The target is the addiction module toxin RelE from an unclassified Nostoc.

Target sequence: MYKIEFSPKAERAFSKLSELVREKITLKIDNLTFDPRPPGVKKLKGGKNQYRIRVENYRILYTIEDSILLILIVDLGDRKEIYKNM

Starting antibody Fv, with VH and VL each numbered sequentially: VH: QVQLVETGGGLVQPGGSLRLSCEASEITISDYAMTWVRQAPGKGLEWVSLIDVGGNTQLSDSLKGRFTVSRDNSKNTMNLEMNSLRAGDTAVYYCARVNAPLFDAMDVWGQGTTVTVSS VL: AIQLTQSPSSLSASVGDRVTITCQATHDTYNEVNWYQQKPGKAPKLLIYDDDILHTGVPSRFSGSGFGTTFTFTISSLQPEDIATYFCHQDLEDFDIFGPGTKVEIK

The two are predicted to dock like this:
Amino acid sequence: MYKIEFSPKAERAFSKLSELVREKITLKIDNLTFDPRPPGVKKLKGGKNQYRIRVENYRILYTIEDSILLILIVDLGDRKEIYKNM
Amino acid sequence: QVQLVETGGGLVQPGGSLRLSCEASEITISDYAMTWVRQAPGKGLEWVSLIDVGGNTQLSDSLKGRFTVSRDNSKNTMNLEMNSLRAGDTAVYYCARVNAPLFDAMDVWGQGTTVTVSS
Amino acid sequence: AIQLTQSPSSLSASVGDRVTITCQATHDTYNEVNWYQQKPGKAPKLLIYDDDILHTGVPSRFSGSGFGTTFTFTISSLQPEDIATYFCHQDLEDFDIFGPGTKVEIK
């Protein structure tokens, strides 16, 4: 099983979400521990070992380190806001 | 302003070879995923190949074994080696930059270089 | 295999008309669609990415929408400089794919 860690940026973004949205995002992130590349994942060609999954209008950006079974949640948020920070 | 310039196009006989180059200015090409896209006369756009930030390459299935994409960071260029050329490879060849990790659209395009394969 | 289709393949409309182009995928790839404009003799130009986000400098008369397998591109009031071919595009895991294009002309 993969371990999930949040970056400081992702942690702040997560804490600002409504409880309902946090529950939906948590469910999706928890599934990454069993399948780090689930159906609907997109590998980002402009980043090194970066992936994106979607929950409604929200995007979750993460990296996978297979050698140590680590998933780092790098950023998350509404797609219009998360693209601004790029 | 960011510019991409393709060179190396020309007239070649079937079975021949060409090497195309895409030179970037005002960006470091290795910071971006870069793409080749071709367009036959009067036809639509066809993806040819990509090289990502990590240097991994992808080619269209129909072109594997004949074409090779590479990057020369010292010259700030992406290259396309084309071998065993056929009439169906006649096209304008564009290079393009894939913008930013989260949106995978081609936001900067070169003006293209023309490859004509005829006997 | 995944394919993108576009309808109509061509259209002719008057200045000021609302123009709508549809892009359809053969199955849901879970990816957003991008739209490009190509004027005759020129390289393509990005107009819209991530389904509905306008690229910098693109006029507000252009818009996009869509979900699943069906995506639409709209010009709210056609202008003479909008004569072009318009392509949809999806960036997939192992390759990119374009729709066949829709040629837009002025009556």
């Amino acid at each position: 099983m993969y371990k999930i860690e949040f970056s400081p940026k992702a942690e702040r973004a997560f804490s600002k979400l409504s409880e309902l949205v946090r529950e939906k995002i948590t469910l999706k992130i928890d599934n990454l521990t069993f399948d780090p590349r689930p159906p609907g994942v997109k590998k980002l060609k402009g980043g090194k070992n970066q992936y994106r999954i979607r929950v409604e209008n929200y995007r979750i950006l993460y990296t996978i380190e297979d050698s140590i079974l680590l998933i780092l949640i790098v950023d998350l948020g509404d797609r219009k806001e998360i693209y601004k920070n790029m | 302003q960011v510019q991409l310039v393709e060179t190396g196009g020309g007239l070649v006989q079937p079975g021949g070879s060409l090497r195309l180059s895409c030179e970037a200015s005002e960006i470091t090409i290795s910071d971006y995923a870069m793409t080749w896209v071709r367009q036959a006369p009067g036809k639509g756009l066809e993806w040819v190949s990509l090289i990502d930030v990590g240097g991994n390459t992808q080619l269209s299935d129909s072109l594997k074994g004949r074409f090779t994409v590479s990057r020369d960071n010292s010259k700030n260029t992406m290259n396309l080696e084309m071998n065993s050329l056929r009439a169906g490879d006649t096209a304008v060849y564009y290079c393009a930059r894939v913008n930013a990790p989260l949106f995978d659209a081609m936001d900067v395009w070169g003006q293209g270089t023309t490859v004509t394969v005829s006997s | 295999a995944i394919q993108l289709t576009q309808s109509p393949s061509s259209l002719s409309a008057s200045v000021g008309d609302r123009v709508t182009i549809t892009c359809q995928a053969t199955h849901d790839t879970y990816n957003e669609v991008n739209w490009y404009q190509q004027k005759p003799g020129k390289a393509p130009k990005l107009l819209i990415y991530d389904d509905d986000i306008l690229h910098t400098g693109v006029p507000s008369r252009f818009s996009g929408s869509g979900f699943g397998t069906t995506f639409t591109f709209t010009i709210s009031s056609l202008q003479p400089e909008d004569i072009a071919t318009y392509f949809c595009h999806q960036d997939l895991e192992d390759f990119d794919i374009f729709g066949p294009g829709t040629k837009v002309e002025i009556k």

All structures and binding changes here were predicted by computation, not observed in experiments.

The first round tried VH L102I in CDR-H3, and in silico its affinity was on par with that of the parent sequence, the best design so far. Both isomers packed against target Y83, which apparently accepted either shape. Leucine was retained.

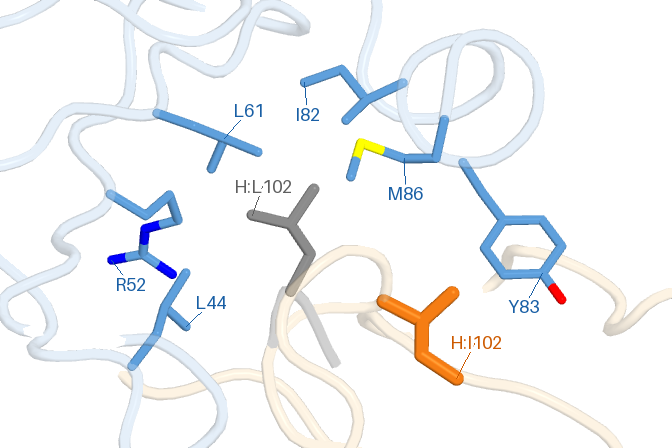
VH L102I near target I82, Y83 and M86, with the old side chain gray, the new one orange and target residues blue. Only one of the repeated predictions is pictured each time, with dashes for its possible hydrogen bonds; a bond that most other predictions lack is treated as absent in the text.

For VL D91S with D96S, in CDR-L3, we'd expect weaker binding than the parent's. VL D96 had formed a salt bridge with target K45, while VL D91 grazed target K42. Losing negative charge beside lysines is a plausible cause, but the variant could not be placed reliably, so its contacts were uncertain.

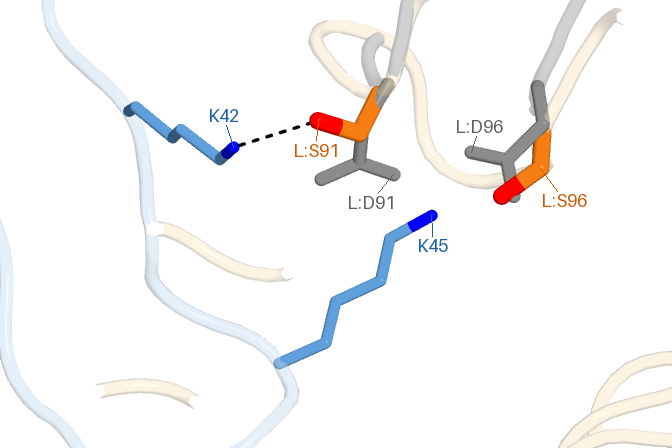
VL D91S and D96S with target K42 and K45.

Checked in silico, VL E32L looked like a downgrade. This CDR-L1 glutamate had formed salt bridges with the target's R52, R54 and R59, whereas leucine only brushed R54 and R59. A hydrocarbon side chain probably left that cluster of positive charge uncompensated.

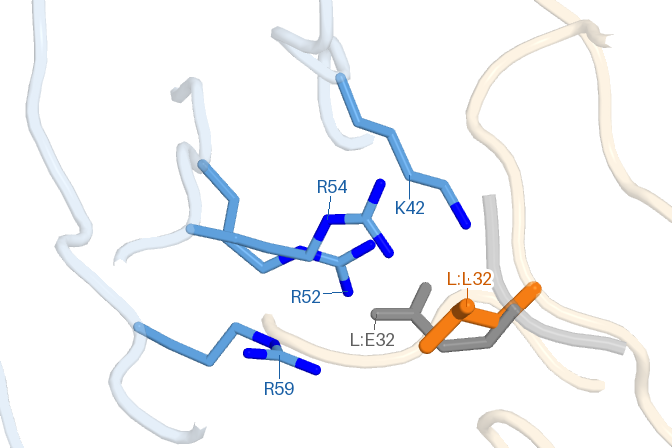
VL E32L with target R52, R54 and R59.

Predicted affinity following VH P101S turned out higher, and the replacement was carried forward. Proline and serine both rested against target M86, so the contacts did not explain the gain. Serine may have let CDR-H3 settle more comfortably.

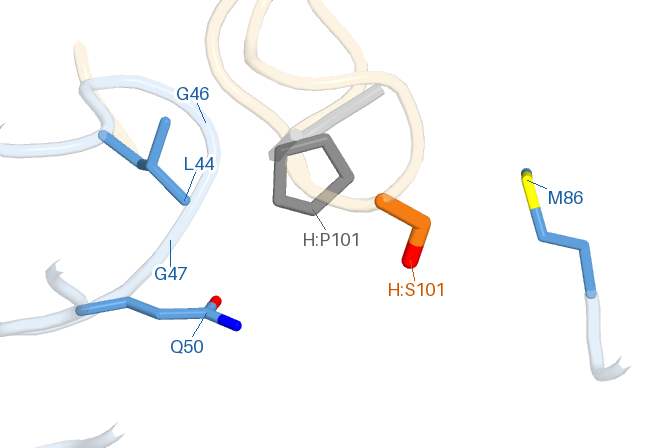
VH P101S near target L44 and M86.

The modelled effect of VH F103P with VL Y49R was detrimental. VH F103 had lain against target R52, R59 and L61 and made a backbone hydrogen bond with K42, while framework residue VL Y49 packed against target Y83. Both newcomers made only glancing contact. Either lost ring could have been responsible.

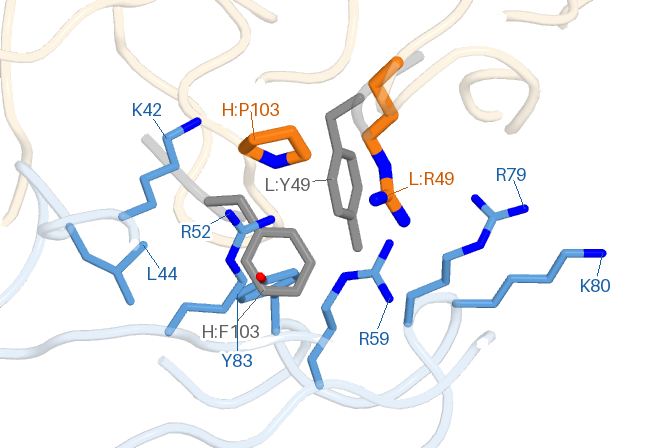
VH F103P and VL Y49R with target K42, R52, R59 and Y83.

Scoring VH V98L suggested unchanged binding. At the base of CDR-H3, valine had hardly reached target G46, and the longer leucine leaned against target K45. The added contact brought no clear benefit, so valine stayed.

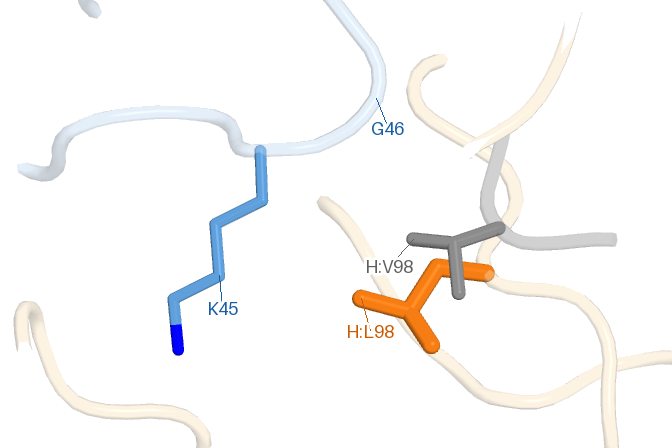
VH V98L with target K45 and G46.

In silico, the VL D91K variant's affinity fell far below the parent's. In the current parent, the aspartate formed a salt bridge with target K42; lysine scarcely met K42 or K45. Target K45 also lost its bonds to VH Q58, VL L92 and VL D96. Like-charge repulsion probably unsettled the whole patch.

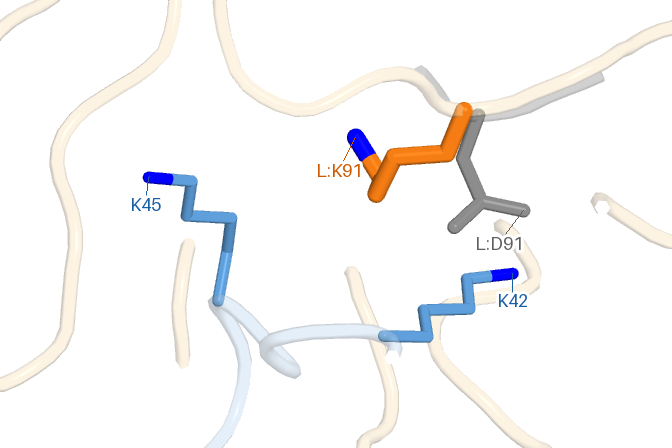
VL D91K with target K42 and K45.

For VH D104N with VL Y30N, we'd expect much stronger binding, and this pair became the new parent sequence. VH 104 still packed against target L44 and K45, but its hydrogen bonds shifted from the target backbone at K45 and G46 to that at K43 and K45. Unlike aspartate, an asparagine side chain can donate to backbone carbonyls, which may suit this loop. VL N30 kept the backbone hydrogen bond with target R54 and added another hydrogen bond to it. This round alone could not divide the credit.

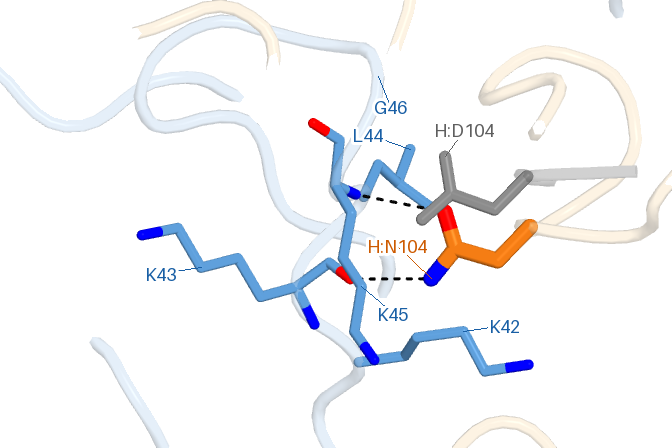
VH D104N beside the target loop from K42 to G46.

VL Y49F, checked in silico, looked like an upgrade and was kept. The tyrosine had by now lost steady contact with the target, whereas phenylalanine packed against target Y83, as did VL I53 in this variant. Removing the hydroxyl may have allowed a snugger nonpolar fit.

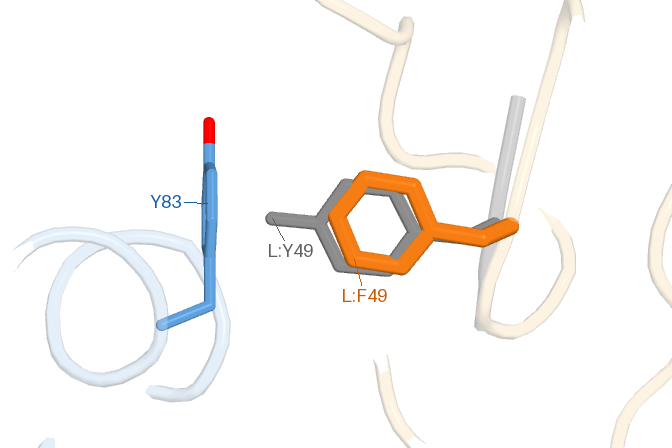
VL Y49F with target Y83.

Computed affinity following the reversion VL N30Y was essentially unchanged, so asparagine remained. Tyrosine kept the packing against target G40 and the backbone hydrogen bond with R54, but not the extra bond to R54. That suggests VH D104N supplied most of the earlier pair's gain. The salt bridge from VL D96 to target K45 also disappeared without evident cost.

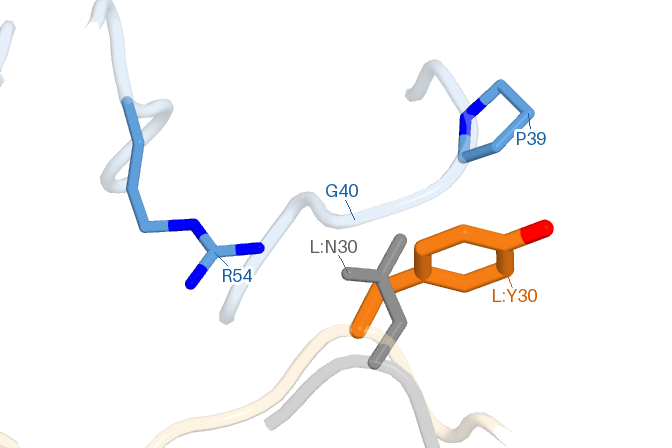
VL N30Y with target P39, G40 and R54.

The predicted effect of VL D50Q, in CDR-L2, was unfavorable. Glutamine preserved the backbone hydrogen bond with target R79 but gave up the aspartate's salt bridges to R59 and R79. Charge seemed to matter here, and a new bridge from VL E32 to target K42 did not make up for it.

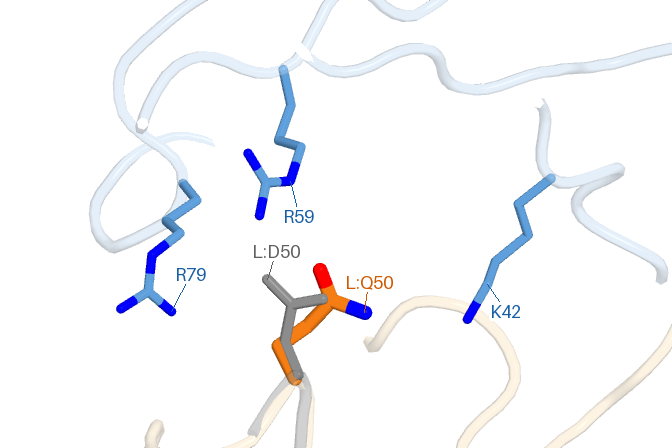
VL D50Q with target R59 and R79.

Scoring VH F103T pointed to poorer binding. Threonine packed against target Y83 but lost the phenylalanine's contacts with R52 and R59 and its backbone hydrogen bond with K42. A broad ring can lie along arginine side chains in a way that a short, branched residue probably could not.

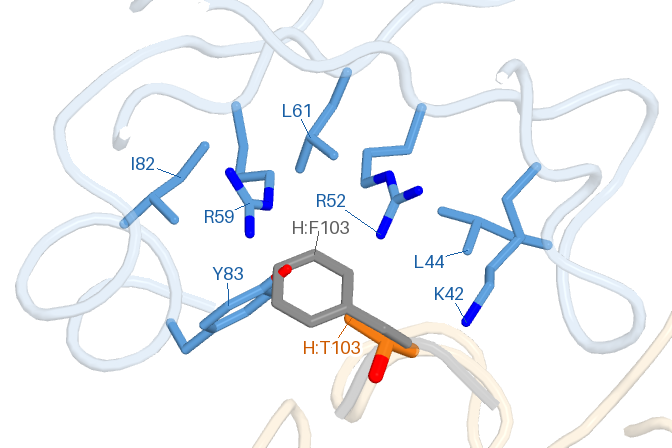
VH F103T with target K42, R52, R59 and Y83.

In silico, affinity declined with VH A100E plus VL N31V. Alanine had sat against target G46; glutamate added packing with L44 and K48, a hydrogen bond to the G46 backbone and a salt bridge with K48. Valine, however, dropped the hydrogen bond from VL N31 to target K42, and VL contacts with target R54 and K45 were lost too. Those losses may have outweighed the gains, though neither replacement was tested alone.

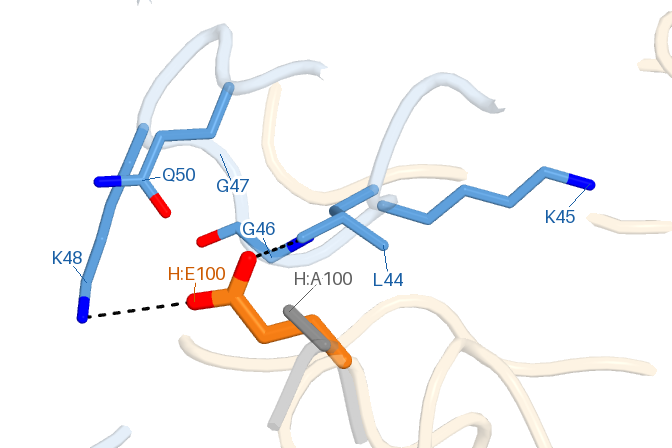
VH A100E with target L44, G46 and K48.

For VL F49R, we'd expect binding far weaker than the parent's. Arginine still packed against target Y83, so lost contact was not the explanation. More likely, positive charge was unwelcome on so basic a surface, which would also fit the earlier variant with arginine here.

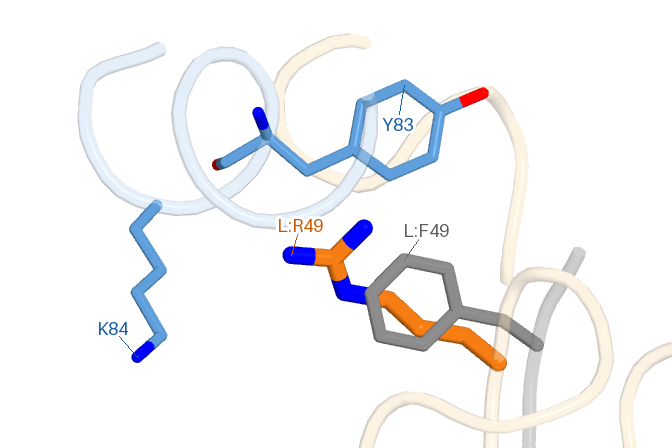
VL F49R with target Y83 and K84.

An in silico check of VL L54Q looked like a wash, and leucine was left in place. Both side chains only skimmed target Y83, so this CDR-L2 position was probably too peripheral for polarity to matter.

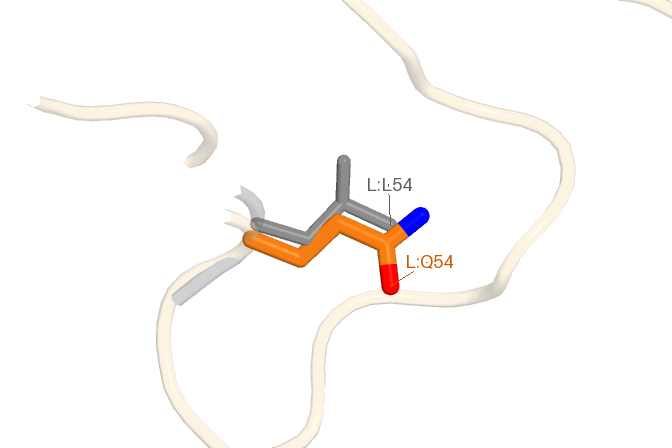
VL L54Q, with no target residue close enough to be drawn.

Modelled affinity following VH A100E with VH F103V came out lower. This time the glutamate merely grazed target G46 and G47, with no bridge to K48. Valine packed against target Y83 and M86 but, like threonine, surrendered the contacts with K42, R52 and R59. Losing the ring could account for the decline, although the glutamate may have contributed.

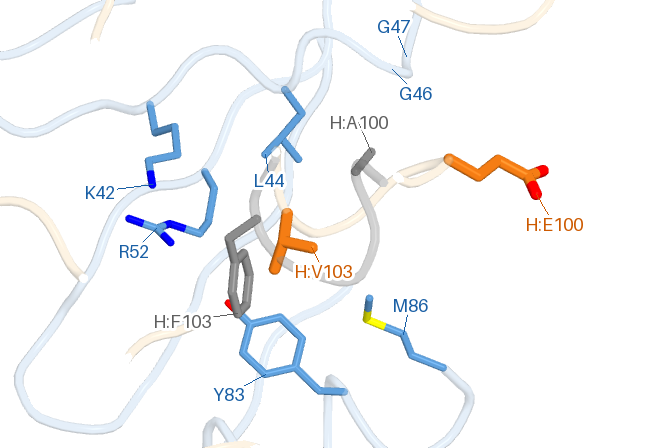
VH F103V and A100E with target G46, G47, R52, Y83 and M86.

The computed effect of VH G54E with VH Q58H, both in CDR-H2, was neutral, and neither was adopted. Where glycine had no steady contact, glutamate formed a salt bridge with target K43, packed against K48 and hydrogen-bonded to the N49 backbone. Histidine lost the glutamine's faint contact with target K45. The replacements may have offset each other, or the new bonds may have been worth little.

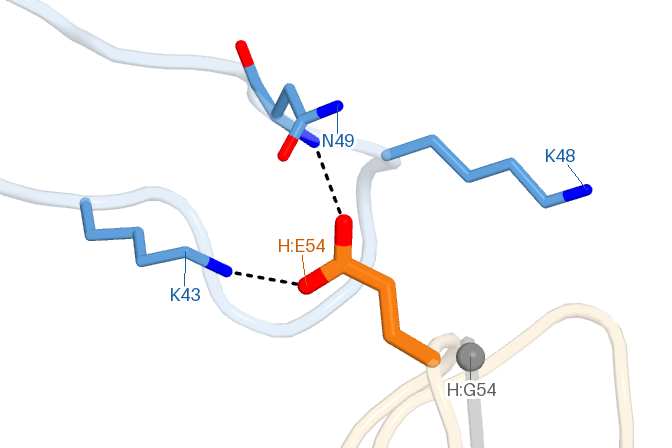
VH G54E with target K43, K48 and N49.

The best design overall carried VH P101S, VH D104N, VL Y30N and VL Y49F. It was predicted to bind far better than the start, with a confidently modelled interface.

Final sequences: VH: QVQLVETGGGLVQPGGSLRLSCEASEITISDYAMTWVRQAPGKGLEWVSLIDVGGNTQLSDSLKGRFTVSRDNSKNTMNLEMNSLRAGDTAVYYCARVNASLFNAMDVWGQGTTVTVSS VL: AIQLTQSPSSLSASVGDRVTITCQATHDTNNEVNWYQQKPGKAPKLLIFDDDILHTGVPSRFSGSGFGTTFTFTISSLQPEDIATYFCHQDLEDFDIFGPGTKVEIK

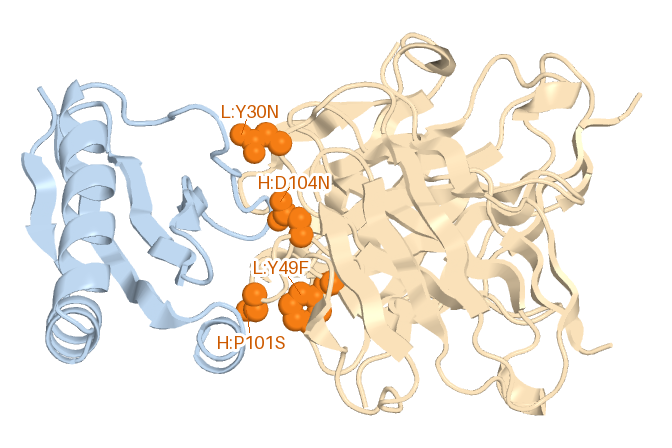
The final complex, with the target pale blue, the binder pale orange and side chains that differ from the start as orange spheres.

For this target, the predictions favor acids at its basic core: VL E32 against target R52, R54 and R59, VL D50 against R59 and R79, and VL D91 against K42. They also favor phenylalanine at VH 103, lying on target R52 and R59, and at VL 49, beside target Y83. Along the target's K43 to K45 backbone, a neutral amide at VH 104 appears preferable to an acid, and serine at VH 101 is favored over proline next to target M86.

The things to avoid are positive charge at VL 49 or VL 91, neutralizing VL E32 or D50, and shrinking VH F103. VH 98, VH 102, VL 30 and VL 54 tolerated the alternatives tried, while variants with extra acids at VH 54 or VH 100 showed no predicted gain, even when they formed new salt bridges.